# Sequence edits in a nanobody designed against YjcQ

The target was the YjcQ protein from Eubacteriales, and the sequence used may represent one domain of it. The site spanned helices, strands and loops, mixing serines and charged residues with nonpolar and aromatic side chains.

Target sequence: MLTKEAKTVLYQLYKEYLVRRDGNVSRSRAKCFSSAESIHASLFPDWSLEDVEDVLRELGRNGFLDNSYADDTIYDCSLSDVAIVKMENQKKETLLTVADFISKFIP

Starting nanobody (VHH) sequence: QVQLQESGGGLVQPGGSLRLSCAASGFTISYYYMYWVRQAPEKGLEWVSTIDWYTGATYYKDSVKGRFTVSRDNAKNTLYLQMNSLKPEDAAQYYCARNNFSGSGRHPLAYRGQGTQVTVSS

Here is the predicted structure of the unmutated complex.
């Protein structure tokens, strides 16, 4: 089970994945997001870096991200196949509506 | 055969500058996330900097922000790290590294060079 913050991050990474796929980026390349610092700066600049890192670790523990570490830093991060399959199923029902709602009404 | 070869390390005084180079062969550096990492004696590998293949954006560990600049020359297939205002804490073996788009993080930094030593004398 994921926290609300972890669900938010997962949806945003999947949304970015879809944007890249629409731009004809291959699946293997589109799912990779590099470091926690890059995710923080590009997608969650209003969050603390520490909170972004904690959420990425939660997603990794739950099998939704494949994280690589250098010392204590996530330097490479990608959506797992499990995550992509889960989000594809939710996309058919509610994903765009939920992501749009979160972006408008939940800080 | 993916190869990365770092160069440009050496001995500098505190406050000095060095420019590291990483010549790549067997792949095109602009198609990959490229990293600089470093390792001080008896310590683990520490992430220093990333250049994003998709956007070209650069990212840095907080302790080097404003002092280090990563860049690439795609025509020479070479990655650079400009290091300014060097401190004793920056002394380390520096490696460039390439990500693996195969999706598994089981072999972090599997594609890295042999490194180049940076020493900062007090």
């Amino acid at each position: 089970m994921l926290t609300k913050e972890a669900k938010t991050v997962l949806y945003q990474l999947y949304k970015e994945y879809l944007v890249r796929r629409d731009g004809n980026v291959s699946r293997s390349r589109a799912k990779c997001f590099s470091s926690a610092e890059s995710i923080h700066a590009s997608l969650f600049p209003d969050w603390s870096l520490e909170d972004v890192e904690d959420v990425l670790r939660e997603l990794g523990r739950n099998g939704f991200l494949d994280n690589s570490y250098a010392d204590d830093t996530i330097y490479d991060c990608s959506l797992s196949d499990v995550a992509i399959v889960k989000m594809e199923n939710q996309k058919k029902e509610t994903l765009l509506t939920v992501a749009d709602f979160i972006s408008k009404f939940i800080p | 055969q993916v190869q990365l070869q770092e160069s440009g390390g050496g001995l500098v005084q505190p406050g000095g500058s060095l420019r590291l180079s990483c010549a790549a062969s067997g792949f095109t550096i602009s198609y990959y996330y490229m990293y600089w990492v470093r390792q001080a004696p008896e310590k683990g590998l520490e992430w220093v900097s990333t250049i994003d293949w998709y956007t070209g954006a650069t990212y840095y560990k907080d302790s080097v922000k404003g002092r280090f600049t990563v860049s690439r020359d795609n025509a020479k297939n070479t990655l650079y790290l400009q290091m300014n205002s060097l401190k004793p804490e920056d002394a380390a073996q520096y490696y460039c590294a390439r990500n693996n788009f195969s999706g598994s993080g089981r072999h972090p930094l599997a594609y890295r060079g042999q490194g180049t030593q940076v020493t900062v004398s007090s």

Numbering is sequential along each chain and follows no antibody scheme. All structures and changes in binding were computed, not measured. A script made each mutant from the best design so far, called the template, which was replaced only when a mutant outranked it.

## 1. Thr50Val + Phe101Met

In brief, predicted binding with Thr50Val + Phe101Met was much worse. In the template, Thr50 in CDR2 grazed target Ser34 and Ser35, while Phe101 in CDR3 rested against target Ser28, Arg29 and Cys32. The mutant could not be placed reliably on the target. Loss of the hydroxyl, the aromatic ring or both may have been responsible.

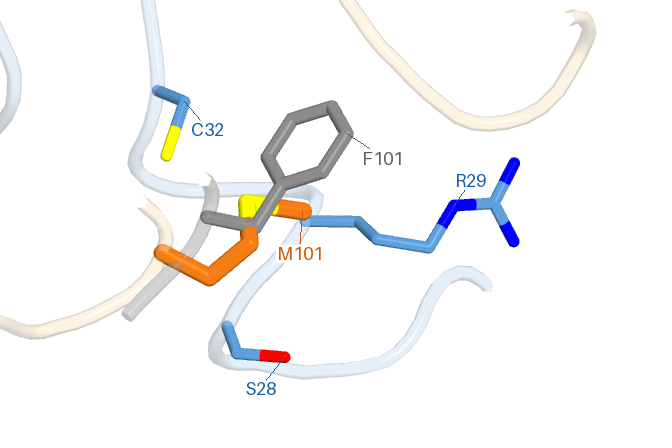
Phe101Met is shown with target Ser28, Arg29 and Cys32, with the old side chain gray, the new one orange and target residues blue. In every panel, a dashed line is a polar contact in that particular model; the text goes by what most predictions agree on, which may be fewer bonds.

## 2. Tyr35Trp + Pro108Asp

Tyr35Trp + Pro108Asp counted as a loss for predicted binding. Binder Tyr35 in CDR1 and Pro108 in CDR3 had both lain against target Tyr75, and the mutant had no dependable binding geometry. A larger ring or a new negative charge may have disturbed this shared contact.

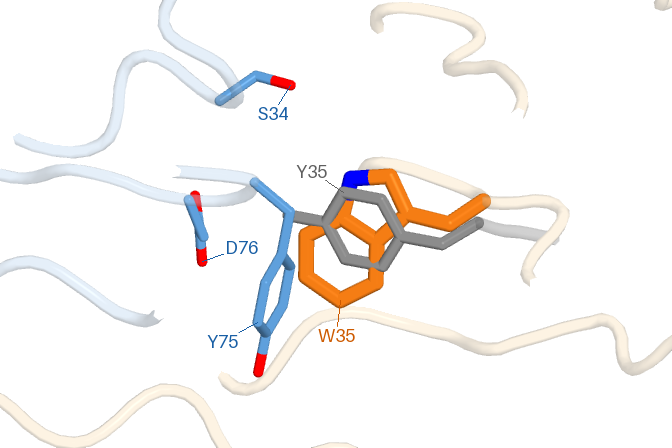
Tyr35Trp is shown with target Ser34, Tyr75 and Asp76.

## 3. Ala57Gly

Once Ala57Gly was made, the modelled interaction was strengthened. This CDR2 position made no persistent target contact as either residue, so the contacts did not explain the gain. Glycine allows backbone angles that alanine disfavors, which might have eased the loop's fit. The edit was carried forward.

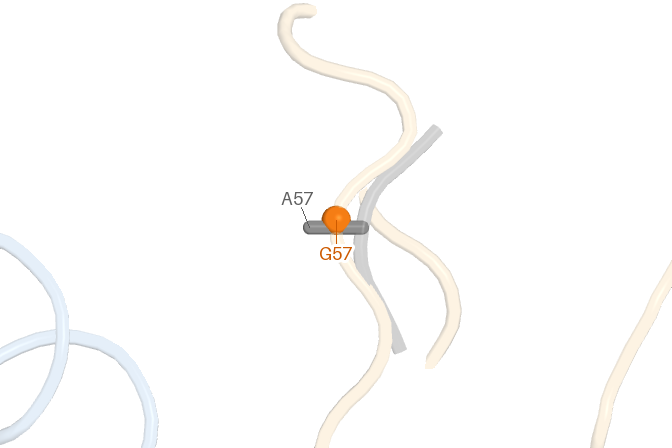
Ala57Gly is shown with no target residue near enough to be drawn.

## 4. Tyr33Gly + Tyr59Asp

With Tyr33Gly + Tyr59Asp, predicted affinity worsened. Binder Tyr33 in CDR1 had hydrogen-bonded to target Arg20 and the Cys32 backbone, and lay along target Cys32, Phe33 and Ser34. Glycine retained none of this.

Binder Tyr59 in CDR2 had covered target Ser38 and Ala41. Aspartate still touched Ser38 and hydrogen-bonded to target Ser35, but brought negative charge near target Glu37. New hydrogen bonds from binder Asp52 to target Ser34 and from binder Trp53 to the target Arg29 backbone apparently did not compensate.

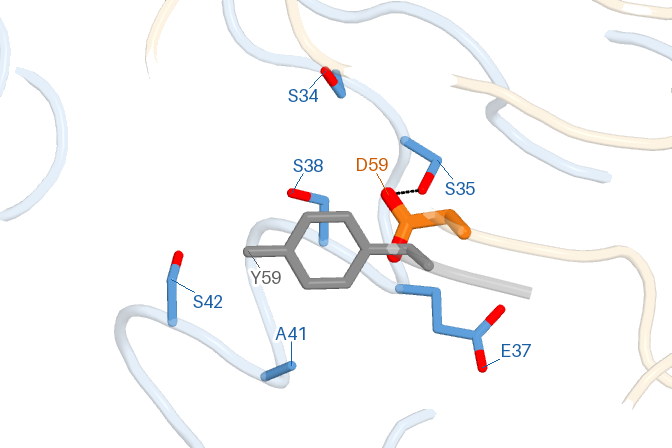
Tyr59Asp is shown with target residues including Ser35, Glu37, Ser38 and Ala41.

## 5. Asn99Leu + His107Val

Set against the template, the Asn99Leu + His107Val mutant was far inferior in computed binding. In CDR3, Asn99 had lightly touched target Cys32 and Asp76, and His107 had no consistent contact. No reliable complex emerged. Such sparse contacts hardly explained the loss, though either polar residue might have supported the loop's shape.

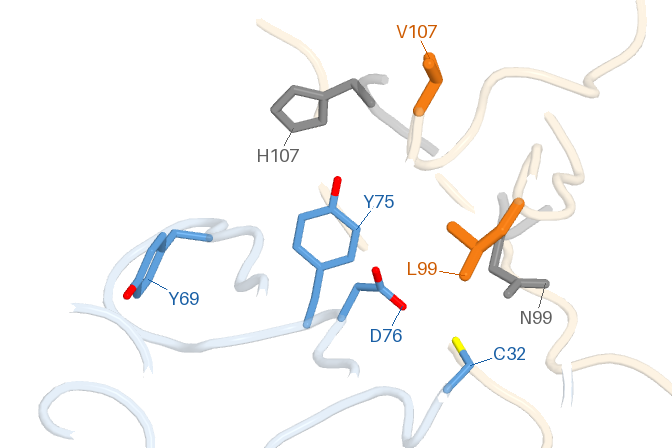
Asn99Leu + His107Val is shown with target Cys32, Tyr69, Tyr75 and Asp76.

## 6. Leu109Trp

The prediction for Leu109Trp was, in short, much worse. Leu109 in CDR3 only brushed target Tyr75, whereas tryptophan pressed against both target Ala70 and Tyr75. The added contact did not account for the outcome, but the bulky ring may have been difficult to accommodate.

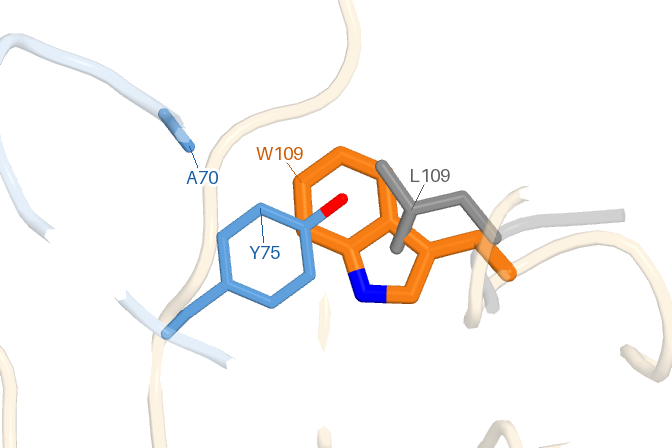
Leu109Trp is shown with target Ala70 and Tyr75.

## 7. Tyr31Leu + Trp53Arg

Tyr31Leu + Trp53Arg was a heavy loss for predicted binding. Tyr31 in CDR1 had hydrogen-bonded through its backbone to target Arg29, and Trp53 in CDR2 had leaned on target Val25 and Arg29. The mutant's placement was uncertain. Replacing a broad ring with a positive charge near that arginine was a plausible cause, although the edits were not separated.

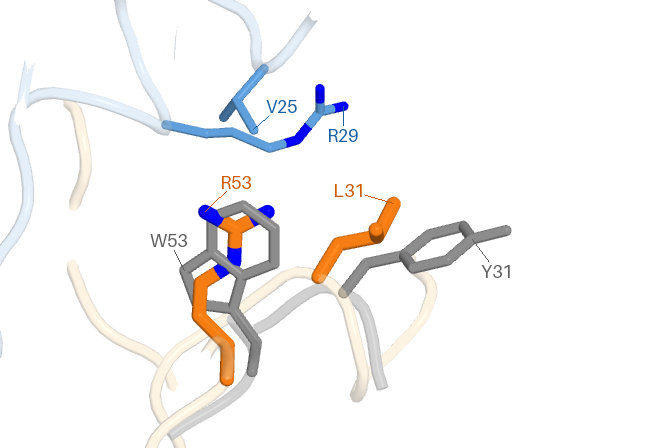
Tyr31Leu + Trp53Arg is shown with target Val25 and Arg29.

## 8. Asp52Trp

Once Asp52Trp was introduced, the modelled interaction was severely undermined. Asp52 in CDR2 had no lasting target contact in the template, yet the mutant yielded no trustworthy complex. Lost contacts therefore offered no explanation. Tryptophan may have crowded the interface or removed an aspartate that helped organize the loop.

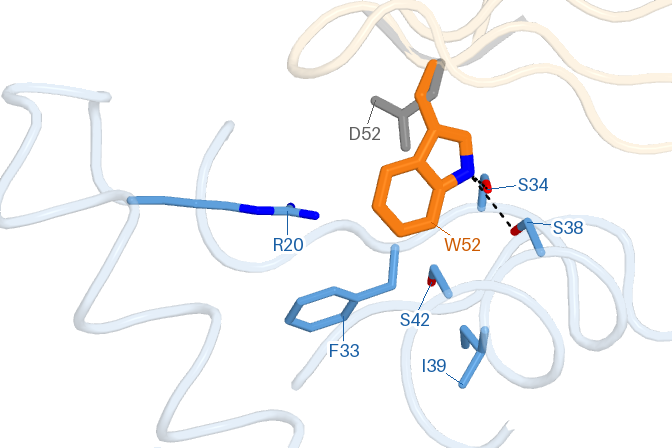
Asp52Trp is shown with target residues including Arg20, Phe33, Ser34 and Ser38.

## 9. Asn99Tyr

With Asn99Tyr, predicted affinity fell sharply. The CDR3 asparagine had just reached target Cys32 and Asp76, and the tyrosine mutant could not be positioned with confidence. Together with the earlier mutant containing Leu99, this suggested a preference for a compact polar side chain.

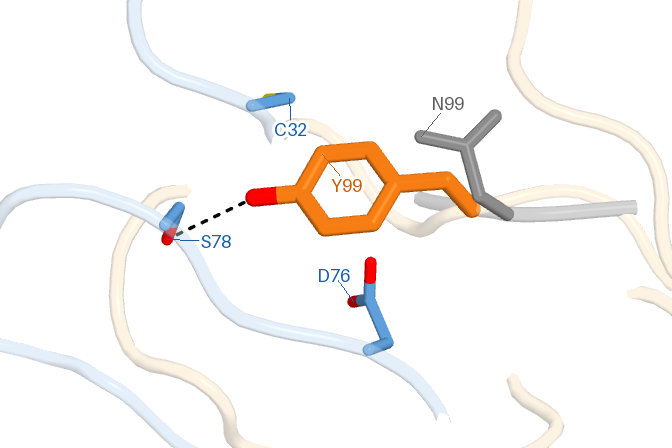
Asn99Tyr is shown with target Cys32, Asp76 and Ser78.

## 10. Phe101Trp

Compared with the template, Phe101Trp gave far inferior predicted binding. The larger CDR3 ring kept contact with target Arg29 and Cys32 but lost target Ser28. Binder Tyr31 now lay against target Arg29 but lost its backbone hydrogen bond to it. Since the methionine-containing mutant also fared poorly, phenylalanine's particular size and shape appeared to suit this patch.

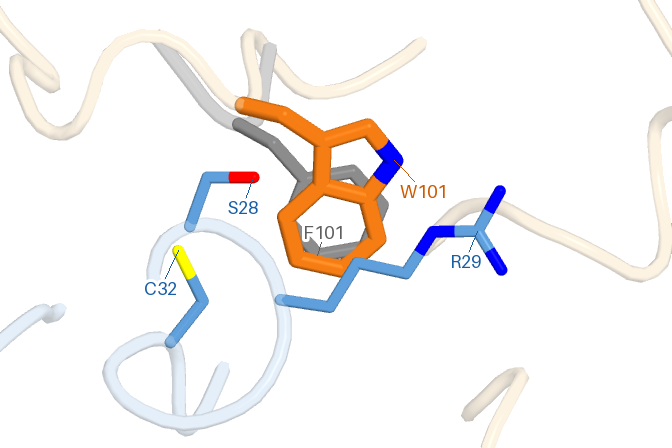
Phe101Trp is shown with target Ser28, Arg29 and Cys32.

## 11. Tyr31Glu

In a word, predicted binding with Tyr31Glu was better. This CDR1 position retained its hydrogen bond to target Arg29, which used the binder's backbone and so did not require a tyrosine ring. No new salt bridge appeared, but longer-range attraction between glutamate and the arginine may have helped. Glu31 joined Gly57 in the template.

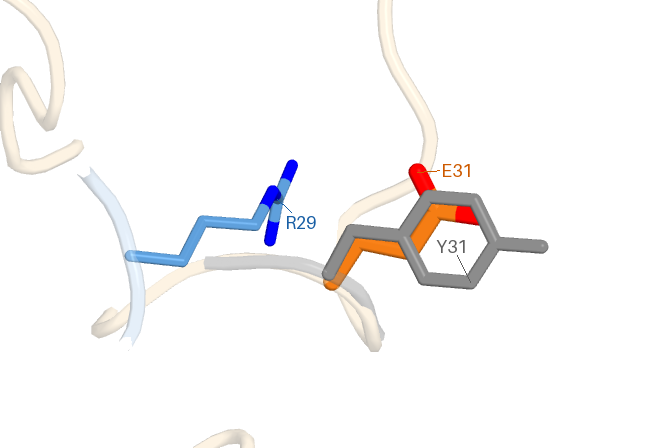
Tyr31Glu is shown with target Arg29.

## 12. Thr50Asp + Pro108Arg

Thr50Asp + Pro108Arg counted as a large win for predicted binding. In CDR2, Thr50 had only skimmed target Ser34, whereas aspartate hydrogen-bonded to target Ser34 and Ser35. In CDR3, arginine made less contact with target Tyr75 than proline had. Binder Tyr35 also gained contact with target Ser34 and a hydrogen bond to the target Tyr75 backbone.

A carboxylate readily accepts hydrogen bonds from serines, making this polar network a plausible source of the gain, but neither edit was tested alone. Both were carried forward.

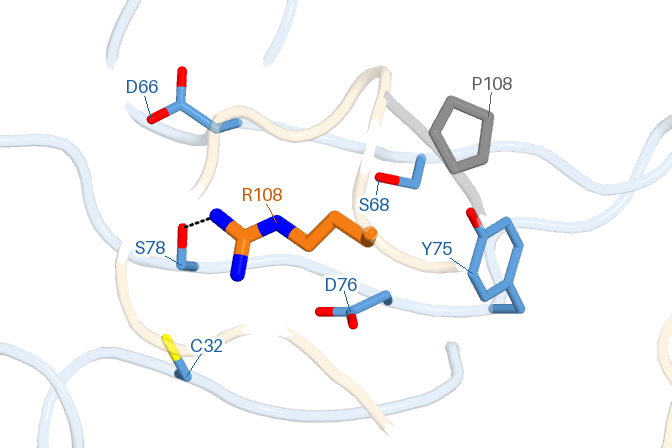
Pro108Arg is shown with target residues including Asp66, Tyr75 and Asp76.

## 13. Arg108Asn

After Arg108Asn, the modelled interaction was preserved at about the template's level. Arginine had only marginal contact with target Tyr75, while asparagine settled against it and hydrogen-bonded to target Asp76, without a net benefit. The preceding gain therefore seemed not to require a positive charge at this CDR3 position. The template kept Arg108.

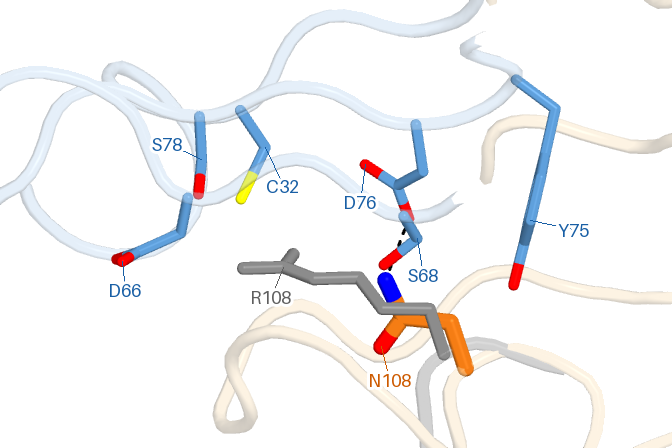
Arg108Asn is shown with target residues including Ser68, Tyr75 and Asp76.

## 14. Tyr32Lys

With Tyr32Lys, computed affinity worsened greatly. Tyr32 in CDR1 had made glancing contact with target Arg29, and the mutant had no well-defined bound arrangement. Lysine may have repelled the arginine, or the lost ring may have supported the loop.

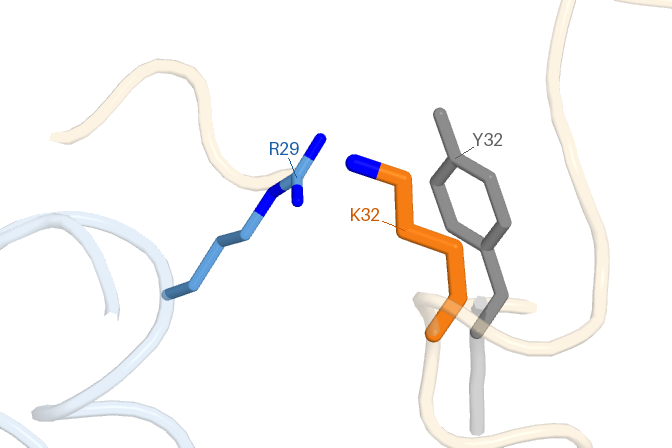
Tyr32Lys is shown with target Arg29.

## 15. Glu31Leu + Trp53Asn

Against the template, the Glu31Leu + Trp53Asn mutant was far inferior in predicted binding. Leu31 in CDR1 kept the backbone hydrogen bond to target Arg29, but Asn53 in CDR2 lost tryptophan's contact with target Val25. Binder Tyr32 and Tyr54 gained hydrogen bonds to target Arg29, while those from binder Tyr35 to the target Tyr75 backbone and from binder Asp50 to target Ser34 disappeared.

Both mutants that removed Trp53 fared poorly, consistent with a useful nonpolar contact. Both also carried Leu31, however, so the cause remained unresolved.

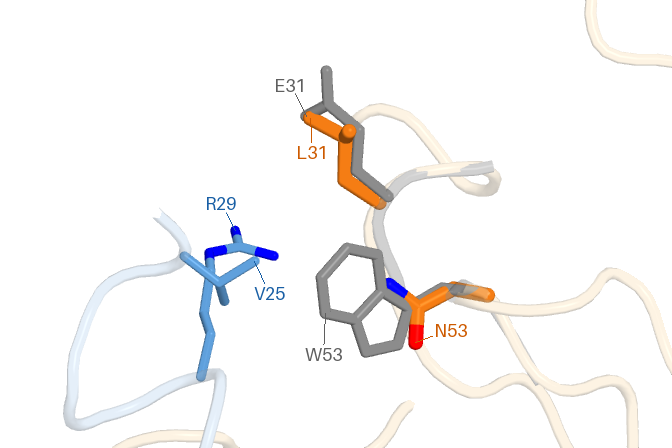
Glu31Leu + Trp53Asn is shown with target Val25 and Arg29.

## 16. Tyr59Glu

Put briefly, predicted binding with Tyr59Glu was much worse. Glutamate at this CDR2 position retained tyrosine's contacts with target Glu37, Ser38 and Ala41, but placed a like charge beside Glu37. Binder Asp50 also lost its hydrogen bond to target Ser34. Charge repulsion was a likely contributor, consistent with the earlier mutant containing Asp59.

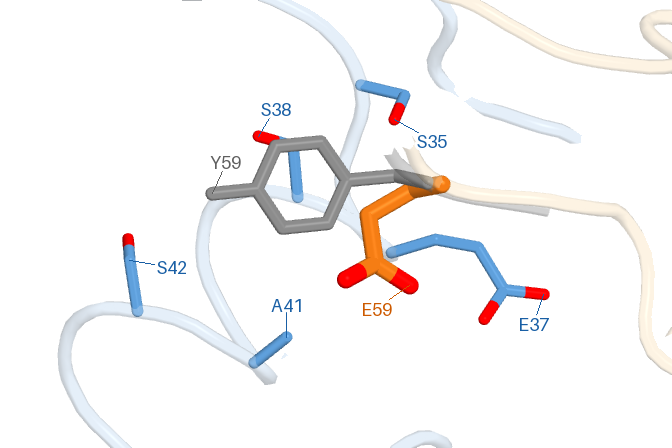
Tyr59Glu is shown with target residues including Glu37, Ser38 and Ala41.

## Final design and target preferences

The best design was mutant 12, carrying Tyr31Glu + Thr50Asp + Ala57Gly + Pro108Arg. Its predicted binding was far better than that of the starting nanobody, and its interface was modelled with confidence.

Final sequence: QVQLQESGGGLVQPGGSLRLSCAASGFTISEYYMYWVRQAPEKGLEWVSDIDWYTGGTYYKDSVKGRFTVSRDNAKNTLYLQMNSLKPEDAAQYYCARNNFSGSGRHRLAYRGQGTQVTVSS

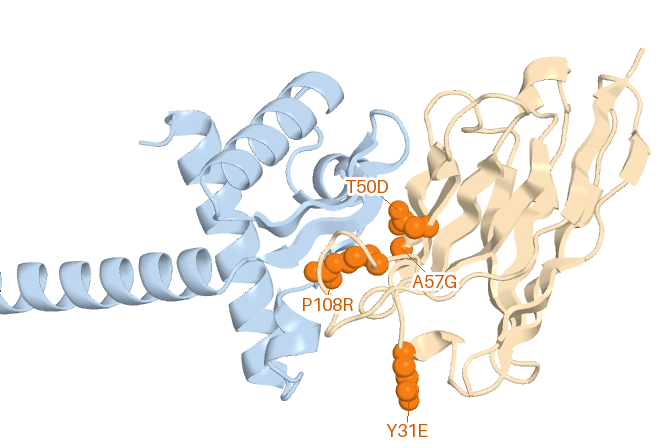
The final complex is shown with the target pale blue, the binder pale orange and side chains that differ from the start as orange spheres.

The predictions favored an aromatic interface supported by well-placed hydrogen bonds. Binder Tyr33 engaged target Arg20 and the strand from Cys32 to Ser34, while binder Tyr35 engaged target Ser34, Tyr75 and Asp76. Binder Trp53 covered target Val25, binder Tyr59 lay on the target helix around Glu37, and binder Phe101 fitted against target Ser28, Arg29 and Cys32. Binder Tyr54 and framework Leu45, Trp47 and Lys65 also made contacts, but their preferences were untested.

The favored binders carried glutamate at position 31 near target Arg29, glycine at 57, and aspartate at 50 facing the target serines, accompanied by arginine or asparagine at 108. The predictions argued against extra bulk at binder positions 52, 99, 101 and 109. They also disfavored designs that put like charges together, with an acidic residue at binder position 59 beside target Glu37 or a basic residue near target Arg29.